A tryptophan sits on one strand of the target, a DUF2917 domain-containing protein from Andreprevotia, with leucines, valines and acidic side chains on the strands around it. Facing it is a 74-residue minibinder with three helices and a leading loop.

Target sequence: MLNDQQHLNIPEQLQALPCGRVVVLPANAQVNVHAGLLWITDDGDQDIVLAAGNSHRGQGRMLAEALEPALFDVDRPDATPVAG

Starting binder: RSARRSATLDELLEALRRRDPEDWETFMSRGSRIEEAAARGDASEREVRRQMSSLMRDFAPVWREVAEEYLAQS

In silico complex, binder last:
């Protein structure tokens, strides 16, 4: 499944993260990378490397660190009820 | 909706070992030293994370190349 929903507009909450900077992300959120390279770690003991055009939905606490200057957005679960 | 365009570090490490075993060995050796320092109590969890961050950043060009090749094969 490709990124078929990201061509319309710049996401409303586009975030920039300089190389080497770390941000804490909302639990269970989806991270969508537009540029650069992110290293994401979550409570599932997974290390994920996200390149531009890619997404990852985390489990529990997440940290994201930019390995290259990155642009990304976060789709937070608090805006939509999470149904199993 | 799950993207198939992400790769775990374990997947990238397997790919790196096949592609460039010297870089793989360097990464694994440095990672082991960080883990050993944590086991001895010489580094806090916060310091371990910072050292891992430095290692990951040092390898950023490698991760970019390996991830692009790995994901193109799938």
């Amino acid at each position: 499944m490709l990124n078929d929903q990201q061509h319309l507009n710049i996401p409303e909450q586009l975030q920039a993260l300089p190389c080497g900077r770390v941000v804490v992300l909302p639990a269970n959120a989806q991270v969508n990378v537009h540029a650069g390279l992110l290293w994401i770690t979550d409570d599932g003991d997974q290390d994920i490397v996200l390149a531009a055009g890619n997404s990852h939905r985390g489990q529990g606490r997440m940290l994201a660190e930019a390995l290259e200057p990155a642009l990304f957005d976060v789709d937070r679960p608090d805006a939509t009820p999470v149904a199993g | 909706r799950s993207a198939r365009r992400s790769a775990t570090l374990d997947e990238l490490l397997e790919a790196l070992r096949r592609r460039d075993p010297e870089d793989w060995e360097t990464f694994m050796s440095r990672g082991s030293r960080i883990e050993e320092a944590a086991a001895r109590g010489d580094a806090s969890e916060r310091e371990v994370r910072r050292q891992m961050s430095s290692l990951m950043r040092d390898f950023a060009p490698v991760w970019r190349e390996v991830a692009e090749e790995y994901l193109a094969q799938s």

Every structure and binding outcome here is a computed estimate that experiments would have to confirm. Each round makes edits to the binder and compares the variant with the reference, the best design up to that point.

## Round 1: Positions 6 and 52

Is Ser6Ala/Met52Arg predicted to bind less well than the starting design?

Result: No, it is predicted to bind better, and becomes the reference. In the leading loop, Ser6 only grazes the target, whereas Ala6 rests against the target's Leu50, plausibly a better partner for a methyl than for a hydroxyl. On helix 3, Arg52 skims the target's Trp39 just as methionine does, and the binder's Arg5 loses its packing with the target's Asn54. Neither edit can take sole credit.

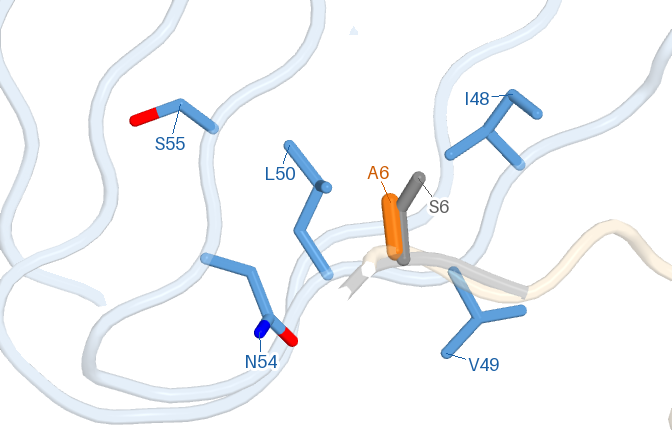
Ser6Ala near the target's Leu50 and Asn54, with the old side chain gray, the new one orange and target residues blue. These views use one predicted model apiece and draw its polar contacts as dashes; the text counts only contacts that most of the models share.

## Round 2: Positions 6 and 53

Is Ala6Met/Ser53Asn a predicted improvement on the reference?

Result: No, a large step backward, and the model cannot place the variant reliably. In the reference, Ala6 touches the target's Leu50, and Ser53 on helix 3 hydrogen-bonds to the target's Glu65. Both replacements are larger, so crowding at either spot is a possible cause.

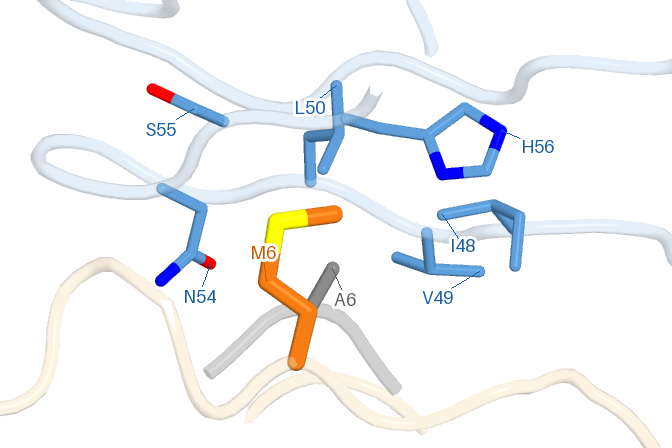
Ala6Met, laid onto the earlier pose, near the target's Leu50, Asn54 and Ser55.

## Round 3: Position 4

Is Arg4Ala expected to be a stronger binder?

Result: No, it is predicted to be weaker. The backbone of Arg4 hydrogen-bonds to the target's Asn54, while Ala4 merely brushes the target's Ser55. Alanine has the same backbone atoms, so the side chain probably matters indirectly, by influencing how the loop lies.

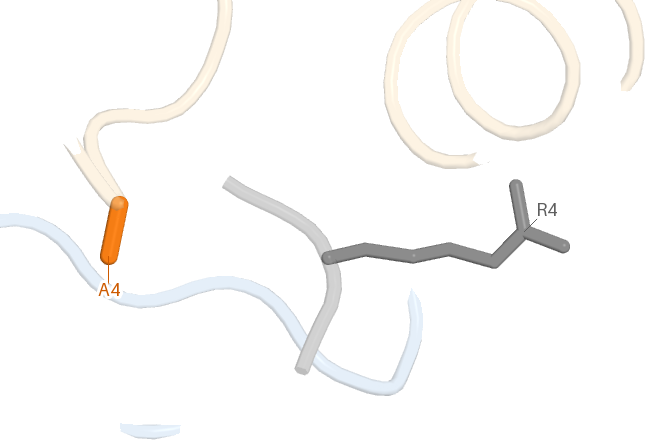
Arg4Ala, with the old binder laid onto the new pose and no target residue near enough to draw.

## Round 4: Positions 3 and 49

Would you keep Ala3His/Arg49Tyr or drop it?

Result: Either way; predicted binding hardly shifts, and the reference stays. In the loop, His3 reaches the target's Asn32 and Ser55, hydrogen-bonding to the latter, where alanine only grazes the target's Gly53. On helix 3, Arg49 lies against the target's Trp39, hydrogen-bonds to Thr41 and forms a salt bridge with Glu65. Tyr49 keeps Trp39 and adds the target's Leu63, but gives up Thr41 and offers Glu65 only a neutral hydrogen bond. Gains and losses may cancel.

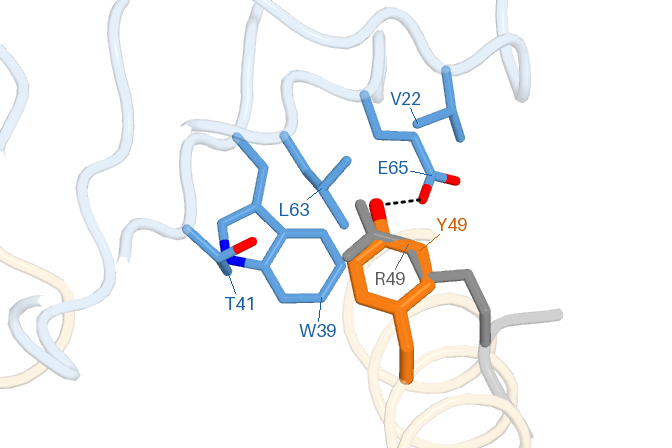
Arg49Tyr among the target's Trp39, Thr41, Leu63 and Glu65.

## Round 5: Positions 7 and 35

Should we prioritize Ala7Pro/Glu35Lys when choosing binders to make?

Result: Yes; predicted binding rises, and both edits carry forward. Pro7 keeps alanine's backbone hydrogen bond with the target's Val49, and its ring may stiffen the loop in a useful shape. Position 35, on helix 2, has no lasting target contact with either side chain. The binder's Leu71 also gains contact with the target's Gly53, but the contacts do not reveal which edit helps.

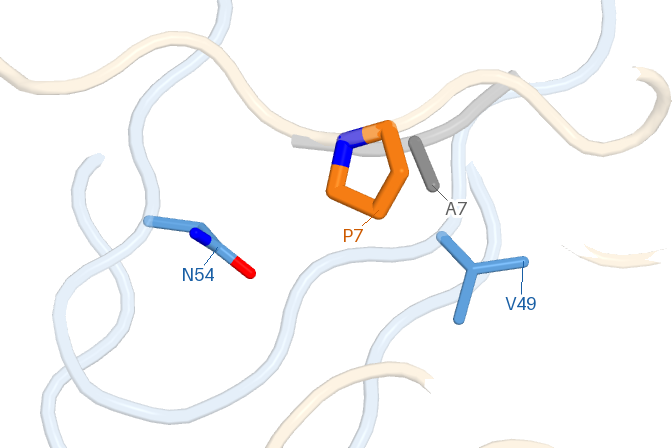
Ala7Pro beside the target's Val49 and Asn54.

## Round 6: Positions 9, 52 and 53

Does Leu9Pro/Arg52Lys/Ser53Asp bind less well than the reference in the model?

Result: Yes, far less well, with no trustworthy placement. Leu9, on helix 1, leans on the target's Asp47 and shares a backbone hydrogen bond with it, which proline, lacking an amide hydrogen, might disrupt. Asp53 would put a negative charge where serine bonds to the target's acidic Glu65. Lys52 retains the charge of an arginine that only skims the target's Trp39, making it the least obvious suspect.

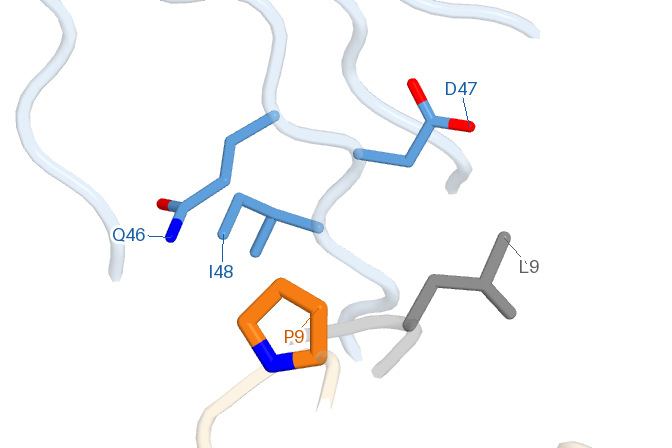
Leu9Pro, laid onto the earlier pose, beside the target's Gln46, Asp47 and Ile48.

## Round 7: Positions 6 and 63

Do the predictions make Ala6Leu/Trp63Thr an improvement?

Result: No, a major setback, and the bound arrangement is uncertain. In the reference, Ala6 fits against the target's Leu50 and Asn54, while Trp63 on helix 3 covers the target's Leu37. Leucine may be too big for the first site and threonine too small for the second.

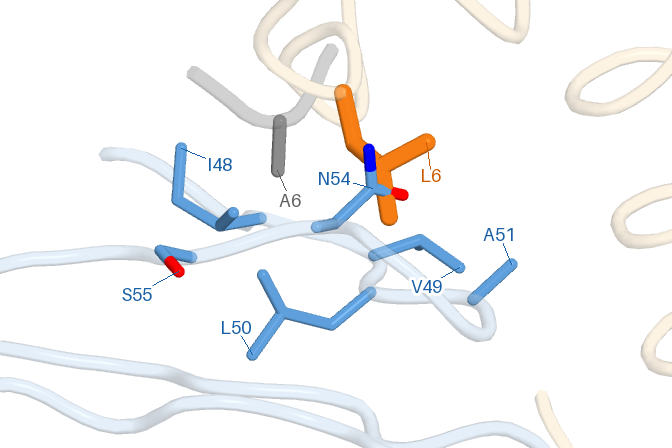
Ala6Leu, laid onto the earlier pose, near the target's Leu50 and Asn54.

## Round 8: Positions 5, 57 and 64

Is Arg5Lys/Arg57Val/Arg64Glu predicted to bind more strongly?

Result: No, it is predicted to be much weaker, and cannot be positioned with confidence. Arg5 has only a glancing target contact, but the two helix 3 arginines form salt bridges: Arg57 with the target's Glu65, and Arg64 with its Glu68. Arg57 also lies along the target's Cys19 and Leu67. Valine removes one positive charge and glutamate reverses the other, a likely mismatch with this acidic patch.

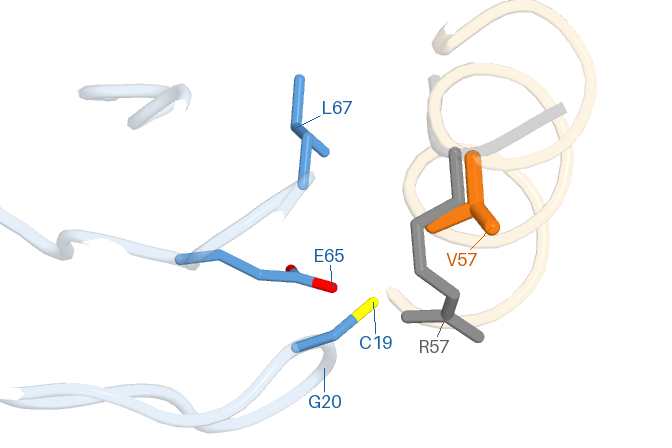
Arg57Val, laid onto the earlier pose, near the target's Cys19, Glu65 and Leu67.

## Round 9: Position 3

Would you keep or drop Ala3Phe?

Result: Keep it; predicted binding improves greatly, and this becomes the reference. Ala3 has no persistent target contact here, whereas Phe3 spreads across the target's Asn32, His34, Gly53, Asn54 and Ser55. The binder's Arg4 also gains a backbone hydrogen bond with the target's Gly53. A flat ring can cover even a polar surface, and doing so seems to anchor the loop. With only one edit, the credit is clear.

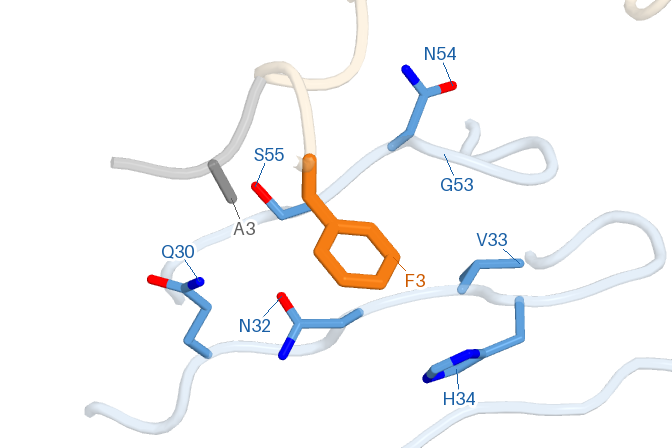
Ala3Phe beside the target's Asn32, His34, Gly53, Asn54 and Ser55.

## Round 10: Positions 26, 67 and 74

Should Thr26Arg/Ala67Ser/Ser74Gln get priority?

Result: Yes; computed binding rises, and all three edits join the reference. Position 26 on helix 2 and position 74 at the chain's end make no steady contact before or after. Ser67, on helix 3, adds only a faint touch on the target's Asn54. The contacts do not explain this gain.

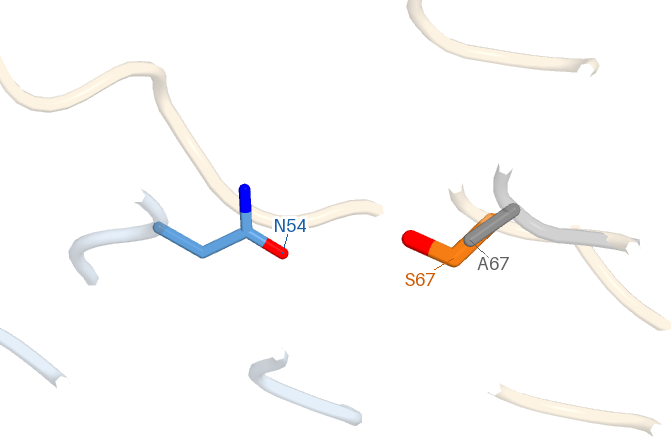
Ala67Ser near the target's Asn54.

## Round 11: Position 3

Is Phe3Ala expected to bind less well than the reference?

Result: Yes, far less well. Alanine holds none of the ring's contacts with the target, and the binder's Trp63 also loses touch with the target's Val49. This reversal confirms round 9 within the model, and suggests that the ring helps seat more than its own loop.

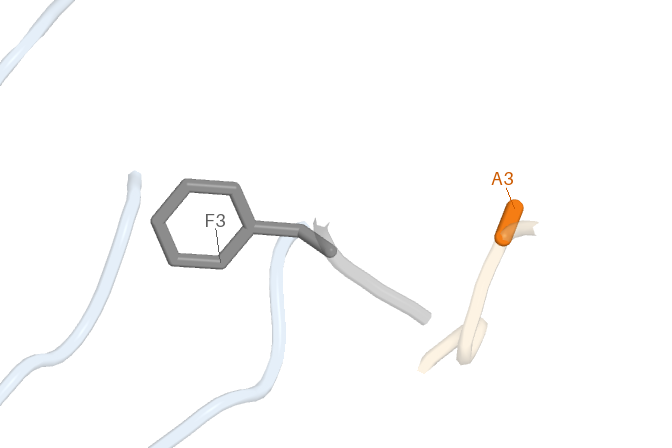
Phe3Ala, with the old binder laid onto the new pose and no target residue within drawing range.

## Round 12: Positions 52, 56 and 71

Is Arg52Met/Met56Leu/Leu71Met a predicted step forward?

Result: No, a step backward. In the current reference, Arg52 forms a salt bridge with the target's Asp47, which Met52 trades for contact with the target's Trp39. Leu56 meets the target's Trp39 and Leu67 as methionine does, and position 71 still just grazes the target's Asn54. The binder's Ser67 gains a hydrogen bond to that asparagine, while Pro7 loses its backbone bond to the target's Val49. The lost charge pair and backbone bond may outweigh the gains.

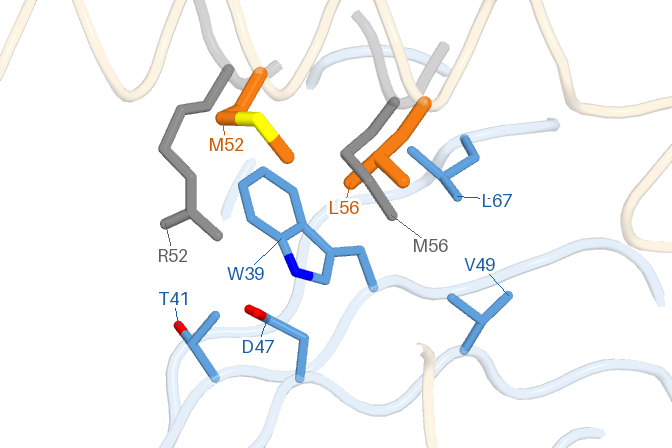
Met56Leu and Arg52Met near the target's Trp39, Asp47 and Leu67.

## Round 13: Positions 3 and 4

Is Phe3Val/Arg4Gln a stronger binder in the model?

Result: No, a far weaker one. Val3 only skims the target's Gly53 and Ser55. Gln4 keeps arginine's backbone bond with Ser55 but not the one with Gly53, and the binder's Ala6 loses its own bond to Ser55. Although the binder's Arg57 picks up the target's Gly20, the loop appears to loosen, perhaps because valine cannot span the ring's patch.

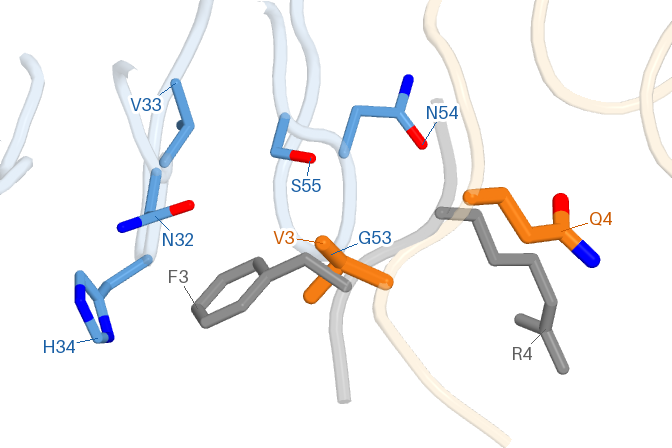
Phe3Val and Arg4Gln near the target's Asn32, His34, Gly53 and Ser55.

## Round 14: Positions 6 and 57

Would you keep Ala6Thr/Arg57Gln or let it go?

Result: Drop it; predicted binding suffers badly. Thr6 still touches the target's Leu50 but leaves Asn54, and a side-chain bond to the target's Ser55 replaces alanine's backbone one. Gln57 reduces the salt bridge with the target's Glu65 to a hydrogen bond and leaves its Leu67. The binder's Arg64 gains packing with the target's Glu68, but Phe3 loses the target's His34, and Arg4 and Pro7 each lose a backbone bond. A displaced loop and a missing charge could both contribute.

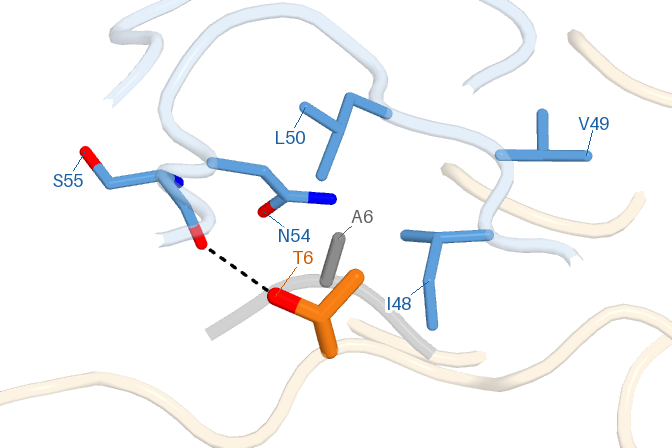
Ala6Thr near the target's Leu50, Asn54 and Ser55.

## Round 15: Positions 9 and 60

Should we put Leu9His/Ala60Phe near the front of the queue?

Result: No; predicted binding falls sharply, and no dependable complex emerges. Histidine brings a polar ring to where Leu9 lies against the target's Asp47. Ala60, on helix 3, sits close against the target's Glu68, where phenylalanine may not fit. Either change could be responsible.

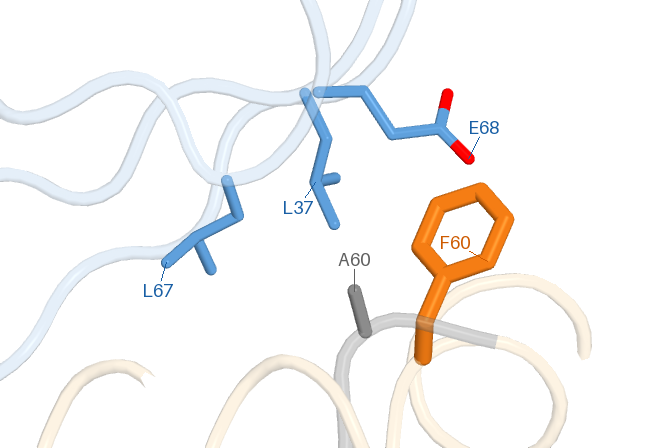
Ala60Phe near the target's Leu37, Leu67 and Glu68.

## Round 16: Positions 3 and 5

Is Phe3Val/Arg5Gly predicted to bind less well than the reference?

Result: Yes, much less well. Val3 leaves the ring's patch for the target's Gln30, while Gly5, like arginine, only brushes the target's Ser55. The binder's Arg4 loses its backbone bonds to the target's Gly53 and Ser55, and Trp63 loses the target's Val49. Glycine's flexibility may compound the loss of the ring.

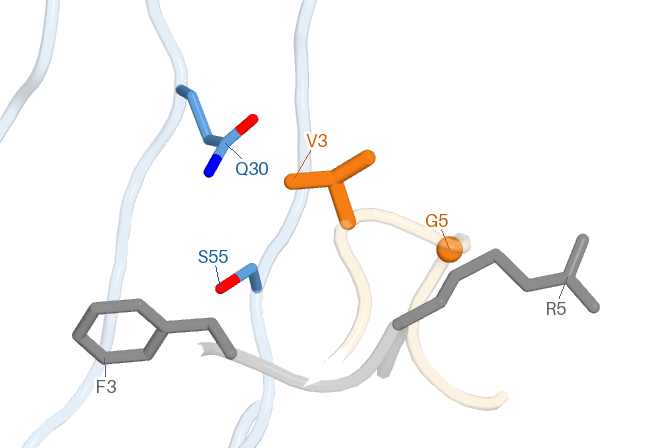
Phe3Val and Arg5Gly, with the old binder laid onto the new pose, near the target's Gln30 and Ser55.

## Round 17: Positions 3, 4 and 53

Does Phe3Leu/Arg4Pro/Ser53Lys improve on the reference in the predictions?

Result: No, it falls far behind. Leu3 covers much of the ring's patch but misses the target's His34, and Pro4 bonds to the target's Ser55 but not its Gly53. Lys53 lies against the target's Trp39 and Glu65 without serine's hydrogen bond. The binder's Arg57 loses its salt bridge to Glu65, perhaps crowded by the lysine, while Pro7 and Trp63 lose their hold on the target's Val49 and Leu37, respectively. The damage is too widespread to assign to one edit.

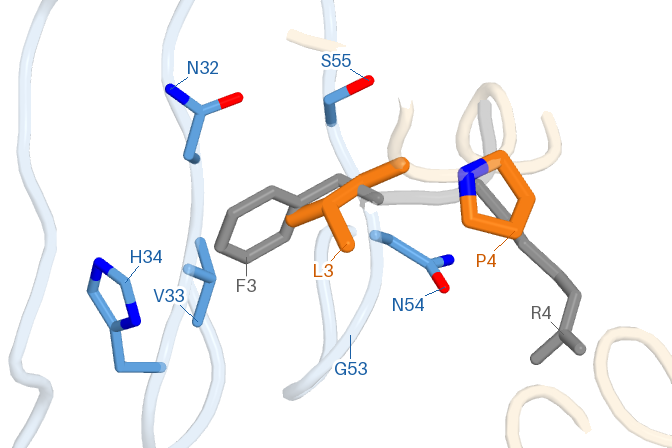
Phe3Leu and Arg4Pro near the target's Asn32, His34, Gly53 and Ser55.

## Round 18: Positions 3 and 64

Is Phe3Lys/Arg64Gln expected to be a stronger binder?

Result: No, it is predicted to be much weaker. Of the ring's partners on the target, Lys3 retains only Asn32 and Ser55, and the binder's Ala6 slips off the target's Asn54. Gln64 touches the target's Leu37 and Glu68, but a hydrogen bond replaces the salt bridge. Less coverage and weaker charge pairing are both plausible causes.

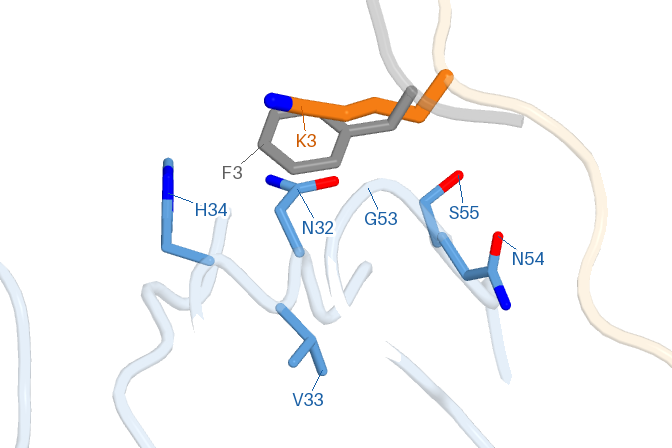
Phe3Lys near the target's Asn32, His34 and Ser55.

## What the predictions favor

The best design is the reference from round 10, carrying Ala3Phe/Ser6Ala/Ala7Pro/Thr26Arg/Glu35Lys/Met52Arg/Ala67Ser/Ser74Gln. It is predicted to bind far better than the start, with a confidently modelled interface.

Final binder: RSFRRAPTLDELLEALRRRDPEDWERFMSRGSRIKEAAARGDASEREVRRQRSSLMRDFAPVWREVSEEYLAQQ

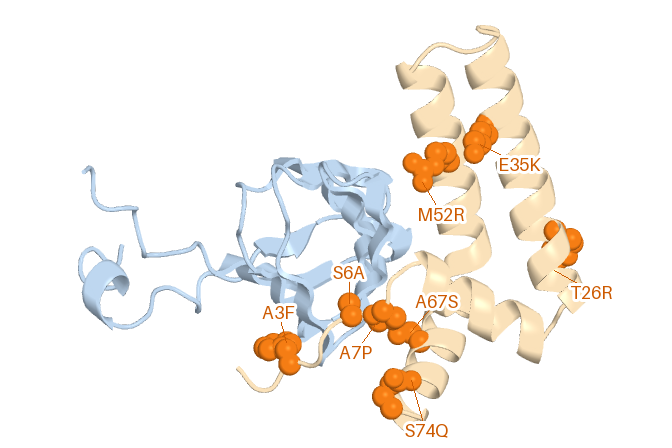
The whole final complex, with the target pale blue, the binder pale orange and side chains that differ from the start as orange spheres.

The predictions favor a binder that lays its leading segment along the target's strands. The firmest preference, tested alone in both directions, is for phenylalanine over alanine at position 3, covering the target's Asn32, His34 and Gly53 to Ser55. Behind it, the binder's Arg4, Ala6, Pro7 and Leu9 make backbone hydrogen bonds with the target's Gly53, Ser55, Val49 and Asp47, with a small side chain favored at position 6.

Along helix 3, the favored design sets the hydrophobic Met56 and Trp63 against the target's Trp39, Leu67, Leu37 and Val49. Arginines answer the target's acids: Arg49 and Arg57 pair with Glu65, Arg52 with Asp47, and Arg64 with Glu68. Small residues fill the close approaches, with Ser53 bonding to the target's Glu65 and Ala60 against its Glu68.

The predictions discourage giving up the ring at position 3, removing Arg4, replacing Leu9 or Trp63, enlarging positions 6, 53 or 60, and neutralizing or reversing the charges at 52, 57 and 64. Most of these warnings come from combined edits, so they are less certain than the lessons at positions 3 and 4.